# Editing a nanobody against a Tox-REase-2 domain-containing protein

The target is a Tox-REase-2 domain-containing protein from Cyanophyceae.

Target sequence: MSESIENWIKALPKRSTPTYSQRYQFQIKYCGTEEIQVKDGGEQIWADGINTQTGELLEAKFVDNPTNSPYVSGSNIPPFIRTKIVNDVENEFRRYAAVINDPNTPVESLQVIVNIQEAVPFFENLLKKYNIQGHVVVRF

Starting nanobody, numbered sequentially along the chain: EVQLVESGGGLVQTGDSLRLSCAASGSTPGIELMAWFRQAPGKQRELVARVESDGSIYYADFAKVRFTISRDTAKQTVYLQMSSLRPEDTAVYYCAVLVLRQLYWGQGTQVTVSS

Modelled complex:
């Protein structure tokens, strides 16, 4: 399993776009320093990382202001902004689903890593909506 | 990180015009939209106008006739031309910019319209 995933990753495009933001620092802390473009099920997406031991794709979602976050129920984010961001994130999850659910890929699940508990329900609902094996964890 | 600086507010008379400016600086690798909101005392912040990356523009109903939003992409600056100002336009006007799914707000610029 892990050797198969490691060999699969070797051929995939990788990128790093370093910034000083708390968002980027959170991403590299929990997902690694290189994003990996994973493919299949007819889709492709830049994953924030991969756990080669478990076959988990890793996606970091940092919230720096819960009162203005589209991922927090009841936040003060303007509705049209919430819709725009949510549509983009749903497209990401649709692509993750395509890759993970393709029986020919060695990846099996998605771990979504958030920095606040209040964002957990949003991402849990997306995993369910798009039939993605995985879970949401809170990390600081 | 994005920093927004609004300017152009002030005290004016009913019927006057003002032009608000908002310049975005910092890490702006693809602004998804730029917008103006306003907040009068004791009221909720409300959209005035927005311009999206593809050039699409939206106005709130109260702004549709009297206000014009525009964008200078080279300067990463959004403008709000306000004409025929009324006392009910009195508010703090905020610039908002969406970059990499993060919404950034300016500090706001006060517009006060006297009778």
């Amino acid at each position: 399993m892990s050797e198969s995933i490691e060999n699969w990753i070797k051929a995939l495009p990788k990128r790093s776009t370093p910034t000083y933001s708390q968002r980027y620092q959170f991403q590299i802390k929990y997902c690694g320093t290189e994003e990996i473009q994973v493919k299949d099920g007819g889709e492709q997406i830049w994953a924030d990382g991969i756990n080669t031991q478990t076959g988990e794709l890793l996606e970091a979602k940092f919230v720096d202001n819960p009162t203005n976050s589209p991922y927090v129920s009841g936040s003060n984010i303007p509705p049209f902004i919430r819709t725009k961001i949510v549509n983009d994130v749903e497209n990401e999850f649709r692509r993750y689903a395509a890759v993970i659910n393709d029986p020919n890929t060695p990846v099996e699940s998605l771990q979504v890593i958030v920095n606040i508990q209040e964002a957990v329900p949003f991402f849990e609902n997306l995993l369910k909506k798009y039939n993605i094996q995985g879970h949401v964890v809170v990390r600081f | 990180e994005v920093q927004l600086v609004e300017s152009g507010g002030g005290l004016v008379q009913t019927g006057d015009s003002l032009r608000l400016s908002c310049a975005a600086s910092g890490s702006t690798p693809g602004i998804e939209l730029m917008a103006w909101f306003r907040q009068a005392p004791g009221k909720q912040r409300e959209l005035v106008a927005r311009v999206e990356s593809d050039g699409s523009i939206y106005y709130a109903d109260f702004a549709k006739v009297r206000f014009t939003i525009s964008r200078d992409t080279a300067k990463q600056t959004v403008y709000l031309q306000m004409s025929s100002l009324r006392p009910e336009d009195t508010a703090v006007y905020y610039c908002a910019v969406l970059v990499l799914r993060q919404l950034y707000w300016g500090q706001g610029t006060q517009v006060t319209v006297s009778s």

All structures and binding changes here are computed predictions, and none has been checked by experiment.

## 1. What does L100W do in CDR3?

Result: Predicted affinity rises. L100 has no stable contact with the target, whereas tryptophan lies against the target's R23. Aromatic rings stack well on arginine, which may explain the gain. Nearby, the binder's Q102 adds contacts with the target's D64, although binder E52 loses a salt bridge to target K84. This design becomes the baseline.

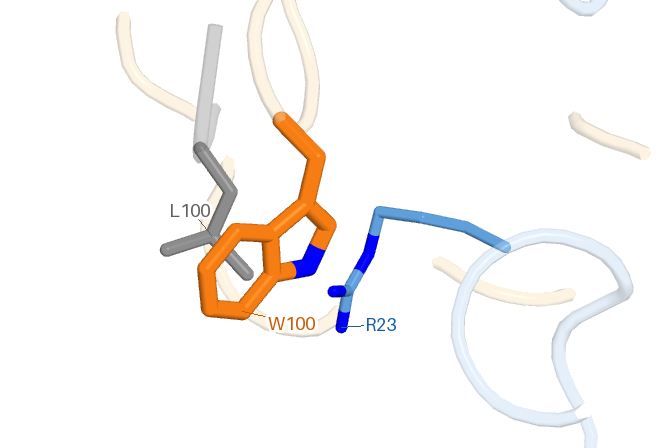
L100W beside target R23, with the old side chain in gray, the new one in orange and target residues in blue. Each close-up shows one of several predicted models, with close polar atoms joined by dashes; the text goes by what most predictions agree on, which may be fewer bonds.

## 2. How does L98M fare in CDR3?

Result: The edit is predicted to weaken binding. L98 rests against I81, K84 and I85 on a target helix. Methionine keeps the last two but loses I81, suggesting that branched leucine fits this surface better than a flexible, unbranched chain. L98 stays.

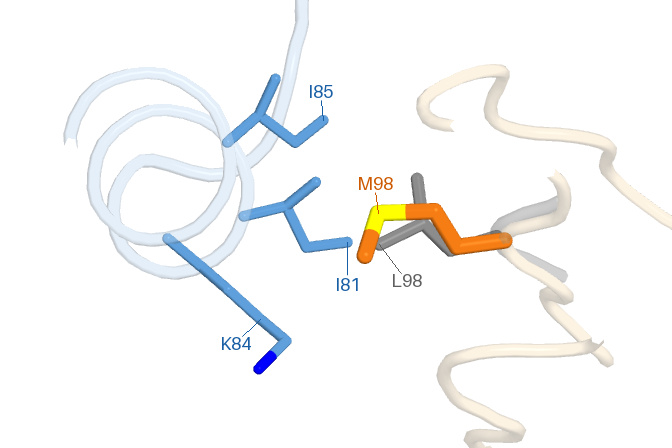
L98M with target I81, K84 and I85.

## 3. What happens with Q102R in CDR3?

Result: Predicted affinity falls. Q102 hydrogen-bonds to the backbone of target F62 and D64. Arginine trades those bonds for a salt bridge with D64, and the binder's Y104 loses its own hydrogen bond to that residue. The charge pair appears to be worth less than the bonds it displaces, so the baseline stands.

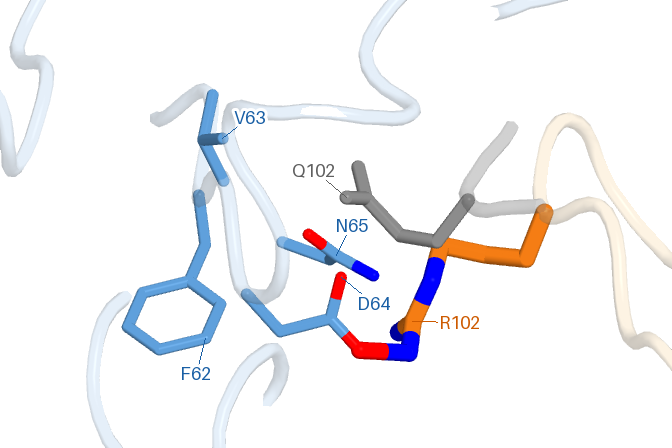
Q102R beside the target loop from F62 to N65.

## 4. What is the effect of L103V in CDR3?

Result: Binding is predicted to weaken. Valine keeps leucine's contact with target I81 and adds I77, but the binder's W105 loses a hydrogen bond to target N68. The shorter side chain may shift how this end of the loop sits. Leucine is retained.

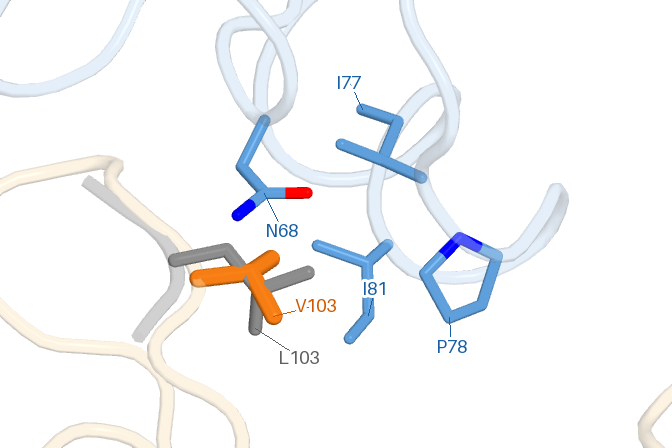
L103V among target N68, I77, P78 and I81.

## 5. What do E52W/R101D do in CDR2 and CDR3?

Result: Together they raise predicted affinity. E52 only grazes the target's K84, while tryptophan covers both F80 and K84. R101 has a salt bridge with target E92 but sits near the positive K61. Aspartate gives up that bridge, removes the like-charge pairing, forms a salt bridge with target R23 and hydrogen-bonds to Y71.

Either edit could be responsible, and this design cannot separate them. Both join W100 in the baseline.

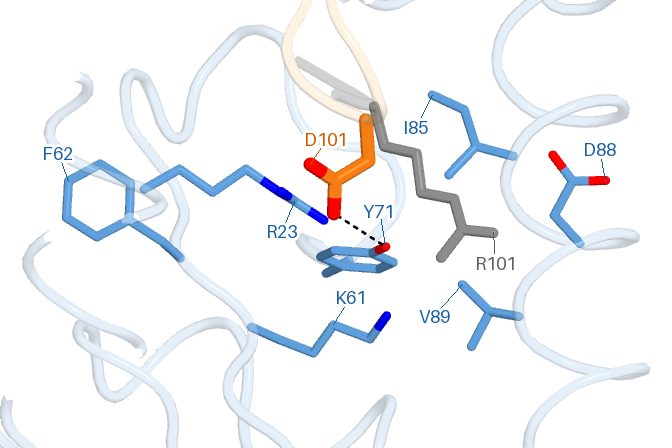
R101D with target R23, K61, Y71, I85 and their neighbors.

## 6. Does E32D in CDR1 make a difference?

Result: Predicted affinity is essentially unchanged. E32 just brushes the target's K84, and the shorter aspartate makes no lasting contact, so there seems little to lose. The baseline keeps E32.

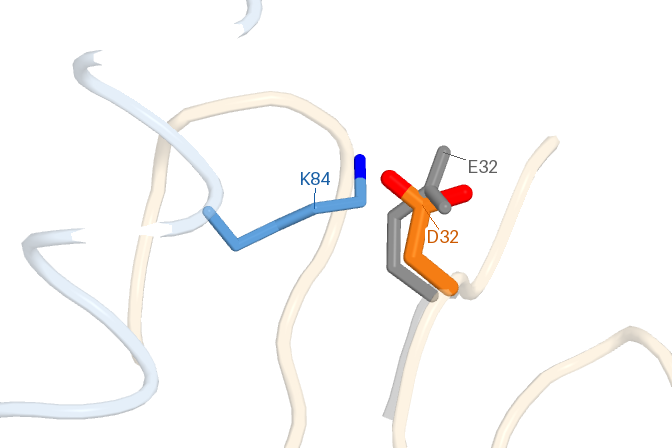
E32D near target K84.

## 7. How does D101N compare?

Result: Predicted affinity drops. Asparagine is about the size of aspartate and still hydrogen-bonds to target Y71, but it loses the salt bridge to R23 and the close packing against Y71. This suggests that negative charge matters here, near the target's R23 and K61. D101 remains.

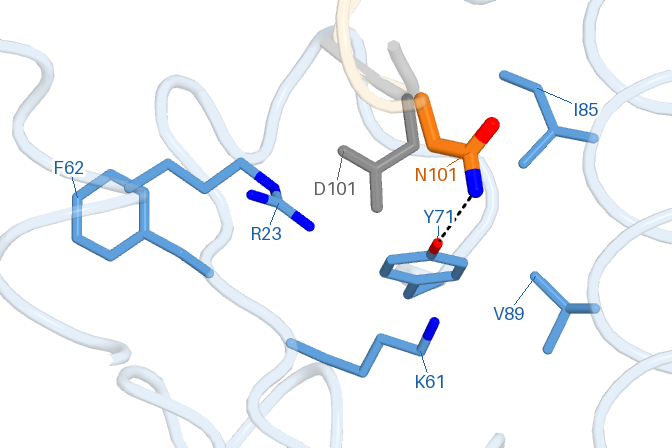
D101N with target R23, K61, Y71 and I85.

## 8. What comes of P29N/L103S in CDR1 and CDR3?

Result: The pair is predicted to weaken binding. At binder position 29, both proline and asparagine only skim the target's T19. At 103, leucine nestles against target N68, I77 and I81, while serine makes just a hydrogen bond to the N68 backbone. Lost hydrophobic packing is the likelier cause, though the edits are not separated. Neither is kept.

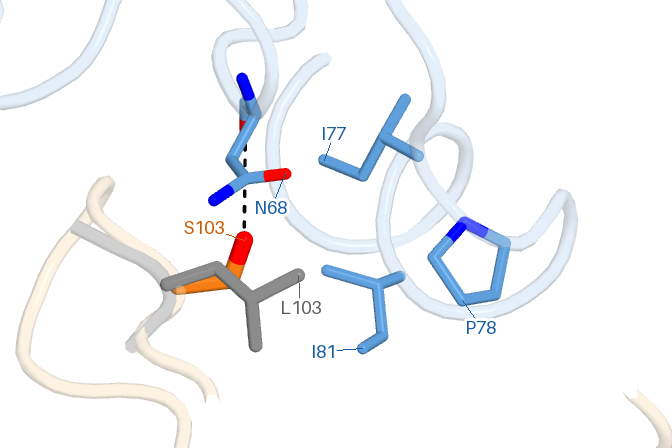
L103S with target N68, I77, P78 and I81.

## 9. What does Q102N change?

Result: The edit is predicted to strengthen binding. Both amides hydrogen-bond to the backbone of target F62 and D64, so the contacts do not explain the gain. One possibility is that the shorter asparagine gives up less flexibility to make the same bonds. N102 enters the baseline.

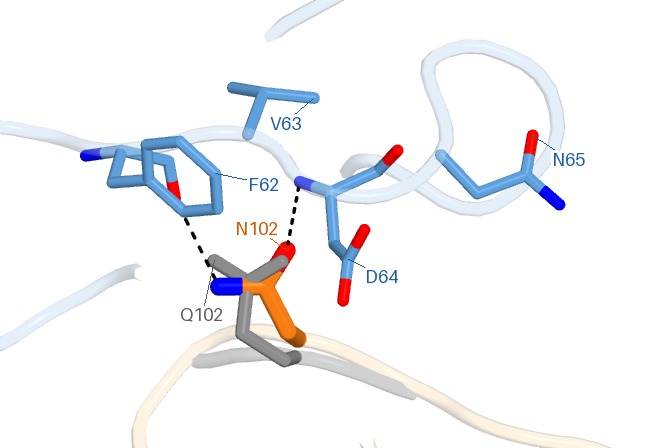
Q102N beside target F62, V63, D64 and N65.

## 10. How does P29Q fare?

Result: Predicted affinity stays about level. Proline and glutamine both lean on the target's T19, so this contact does not appear to need proline's rigid ring. The baseline keeps P29.

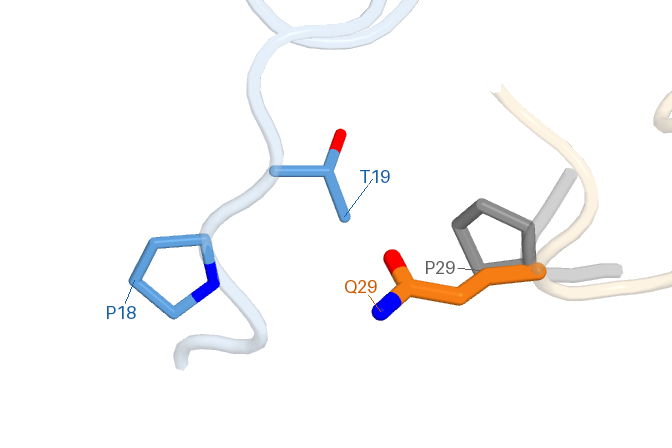
P29Q next to target P18 and T19.

## 11. What happens with W100F?

Result: Predicted binding hardly changes. Phenylalanine lies against the target's R23 as tryptophan does, suggesting that a single aromatic ring is enough. With no clear gain, W100 stays.

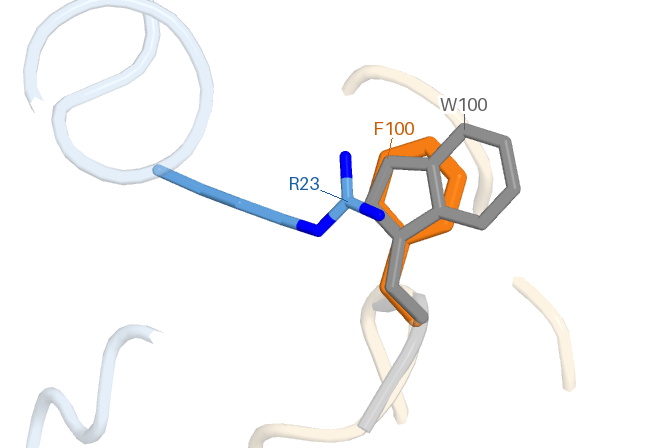
W100F against target R23.

## 12. What does L103R do?

Result: Predicted affinity falls sharply. L103 sits against target I77 and I81 and hydrogen-bonds to N68 through its backbone. With arginine, the complex cannot be modelled reliably, so its new contacts are unknown. A long, charged side chain is plausibly a poor match for two isoleucines. The edit is dropped.

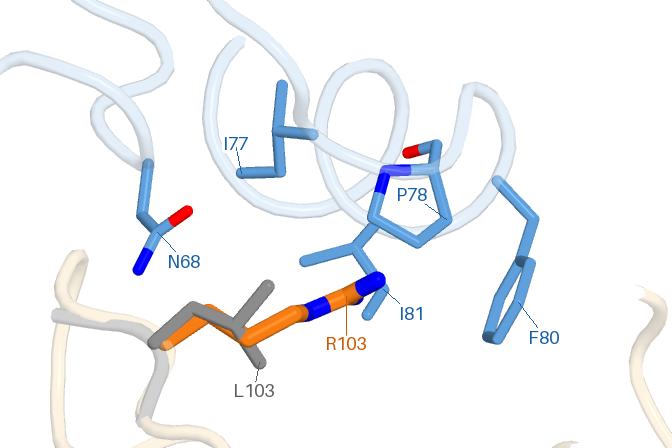
L103R laid onto the baseline's pose, with target N68, I77, P78, F80 and I81.

## 13. What is the effect of Y104N in CDR3?

Result: Binding is predicted to weaken. Y104 both rests on and hydrogen-bonds to the target's D64, and asparagine holds neither contact. The binder's N102 also loses its bonds to the target backbone at F62 and D64, hinting that tyrosine helps hold this stretch of CDR3 in place. Y104 is kept.

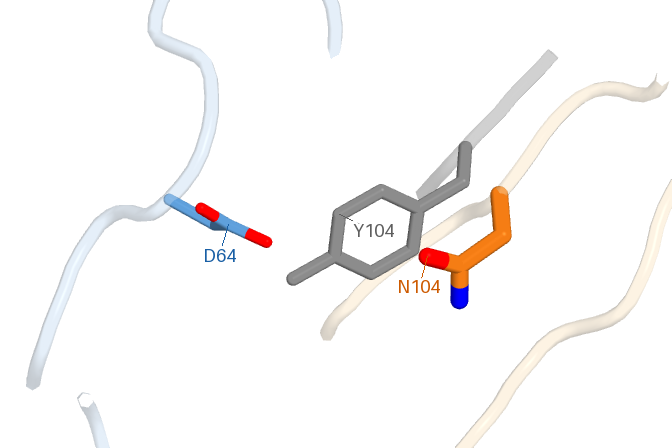
Y104N near target D64.

## 14. How do L98R/Y104Q fare together?

Result: Predicted affinity drops steeply. The edits remove the leucine that meets target I81 and I85 and the tyrosine that holds D64. No trustworthy binding arrangement emerges for this variant. Arginine may be unwelcome beside the isoleucines and the target's positive K84, but the loss cannot be assigned to either edit. The baseline is unchanged.

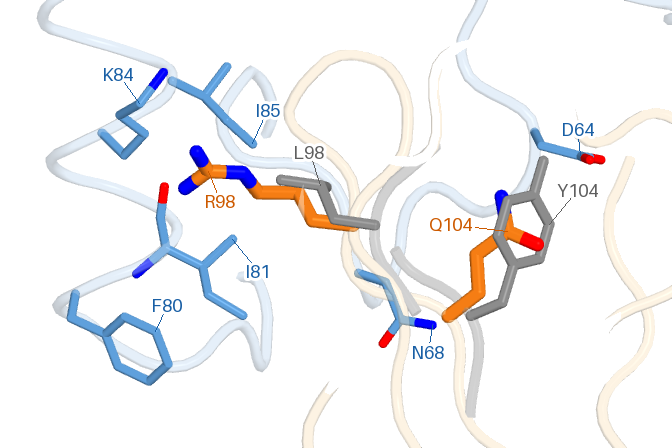
L98R/Y104Q laid onto the baseline's pose, with target D64, I81, K84, I85 and their neighbors.

## 15. What comes of D101E/Y104M?

Result: The pair is predicted to weaken binding greatly. Glutamate keeps the hydrogen bond to target Y71 and adds a salt bridge with K61. Methionine, however, loses the target's D64, and binder N102 again loses both bonds to the target backbone. That echoes Y104N, but the longer glutamate may also carry a cost. Neither edit is carried forward.

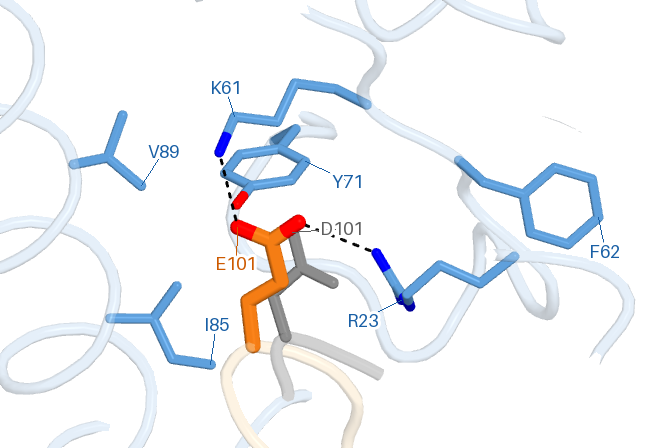
D101E with target R23, K61, Y71 and I85.

## 16. What do W100L/D101R do?

Result: Restoring these two starting residues lowers predicted affinity sharply. Leucine does touch the target's R23 here, but offers no ring for stacking. Arginine regains its salt bridge with target E92, yet loses Y71 and again sits near the positive K61. Binder N102 also loses its bond to the target's F62 backbone. Both edits may contribute, and both are discarded.

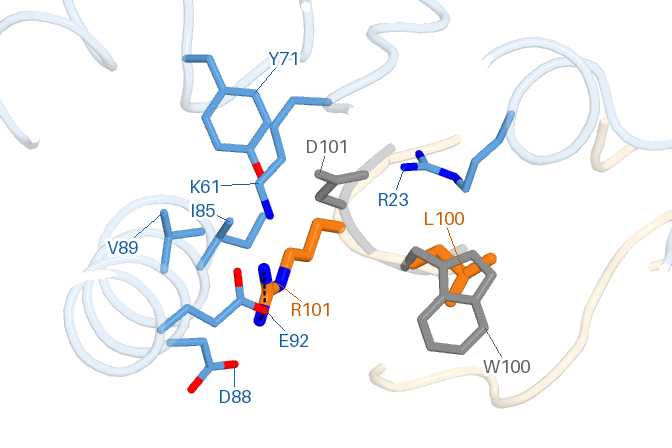
W100L/D101R with target R23, K61, Y71, I85 and E92.

## 17. How does D101V compare?

Result: Predicted affinity falls a long way. Valine still fits against target Y71 and I85, but has neither a charge nor a side chain that can hydrogen-bond to Y71. Binder N102 loses its bond to the target's F62 backbone too.

Aspartate's salt bridge to R23 is not evident in the current baseline, so its charge may matter more generally in this positive neighborhood. Valine's large loss, beside asparagine's more moderate one, suggests that the Y71 bond counts as well. D101 stays.

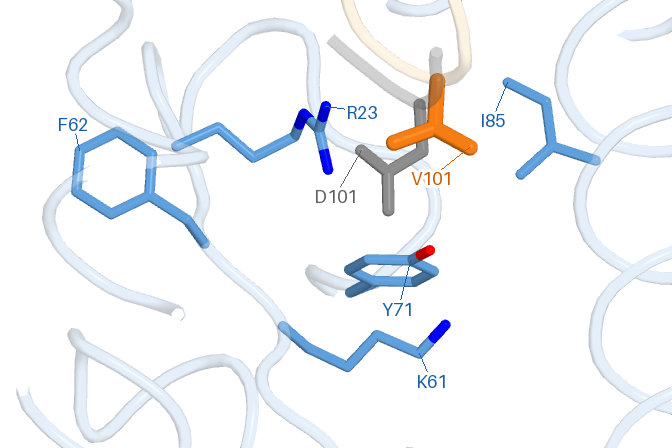
D101V with target R23, K61, Y71 and I85.

## 18. What happens with L98K/L103V?

Result: The combination is predicted to weaken binding. Lysine keeps leucine's contacts with target I81 and I85, though it brings a positive charge to that hydrophobic surface. Valine keeps target I77 and the backbone bond to N68, but loses I81. L103V already lowers predicted affinity alone, so lysine's share is uncertain. The baseline holds.

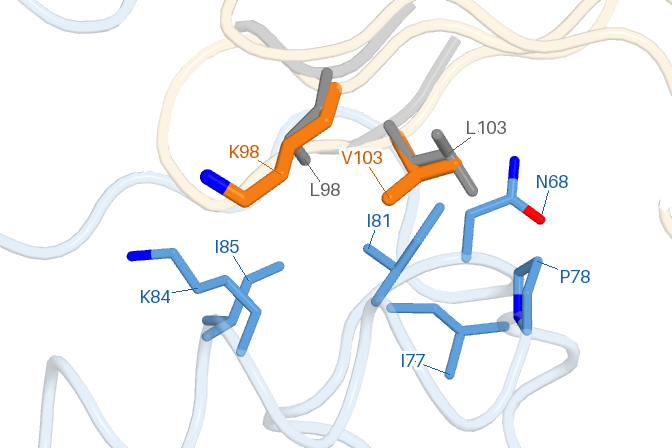
L98K/L103V with target N68, I77, I81, K84 and I85.

## The final design

The best overall is design 9, which carries E52W/L100W/R101D/Q102N. Its predicted affinity is far higher than the starting nanobody's, and its interface is modelled with confidence.

Final sequence: EVQLVESGGGLVQTGDSLRLSCAASGSTPGIELMAWFRQAPGKQRELVARVWSDGSIYYADFAKVRFTISRDTAKQTVYLQMSSLRPEDTAVYYCAVLVWDNLYWGQGTQVTVSS

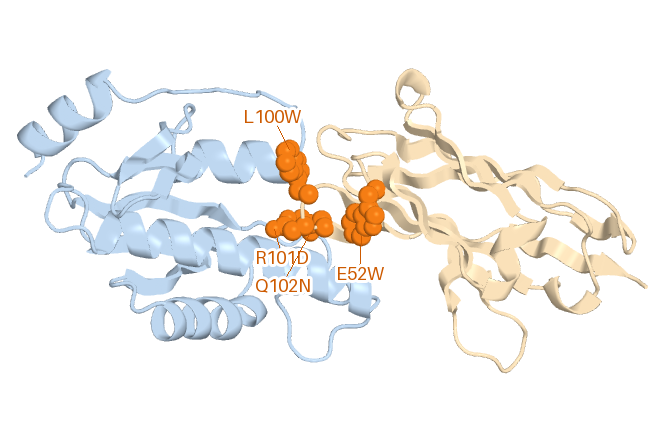
The final complex, with the target in pale blue, the binder in pale orange and the side chains that differ from the start as orange spheres.

## What this target wants from a binder

The predictions favor hydrophobic cover for the target's I77, P78, F80, I81 and I85. Binder L98 and L103 meet the isoleucines, and no replacement tried matches leucine at either position. L33, F37, L47, R50 and W105 also lie on this surface but are untested. W52 covers the target's F80 and K84, though its own contribution is never isolated.

The rest of CDR3 needs more specific chemistry. The predictions favor an aromatic ring at binder position 100 against target R23, and aspartate at 101 to bond with Y71 near R23 and K61. They also favor asparagine at 102 for the target's F62 and D64 backbone, and tyrosine at 104 for D64. Binder positions 29 and 32 tolerate the single edits tried.

They argue against shrinking or charging the two leucines, removing the charge at 101, placing arginine at 102 or giving up Y104. A new salt bridge is not enough to raise predicted affinity when it comes at the expense of the hydrogen bonds that hold CDR3 to the target.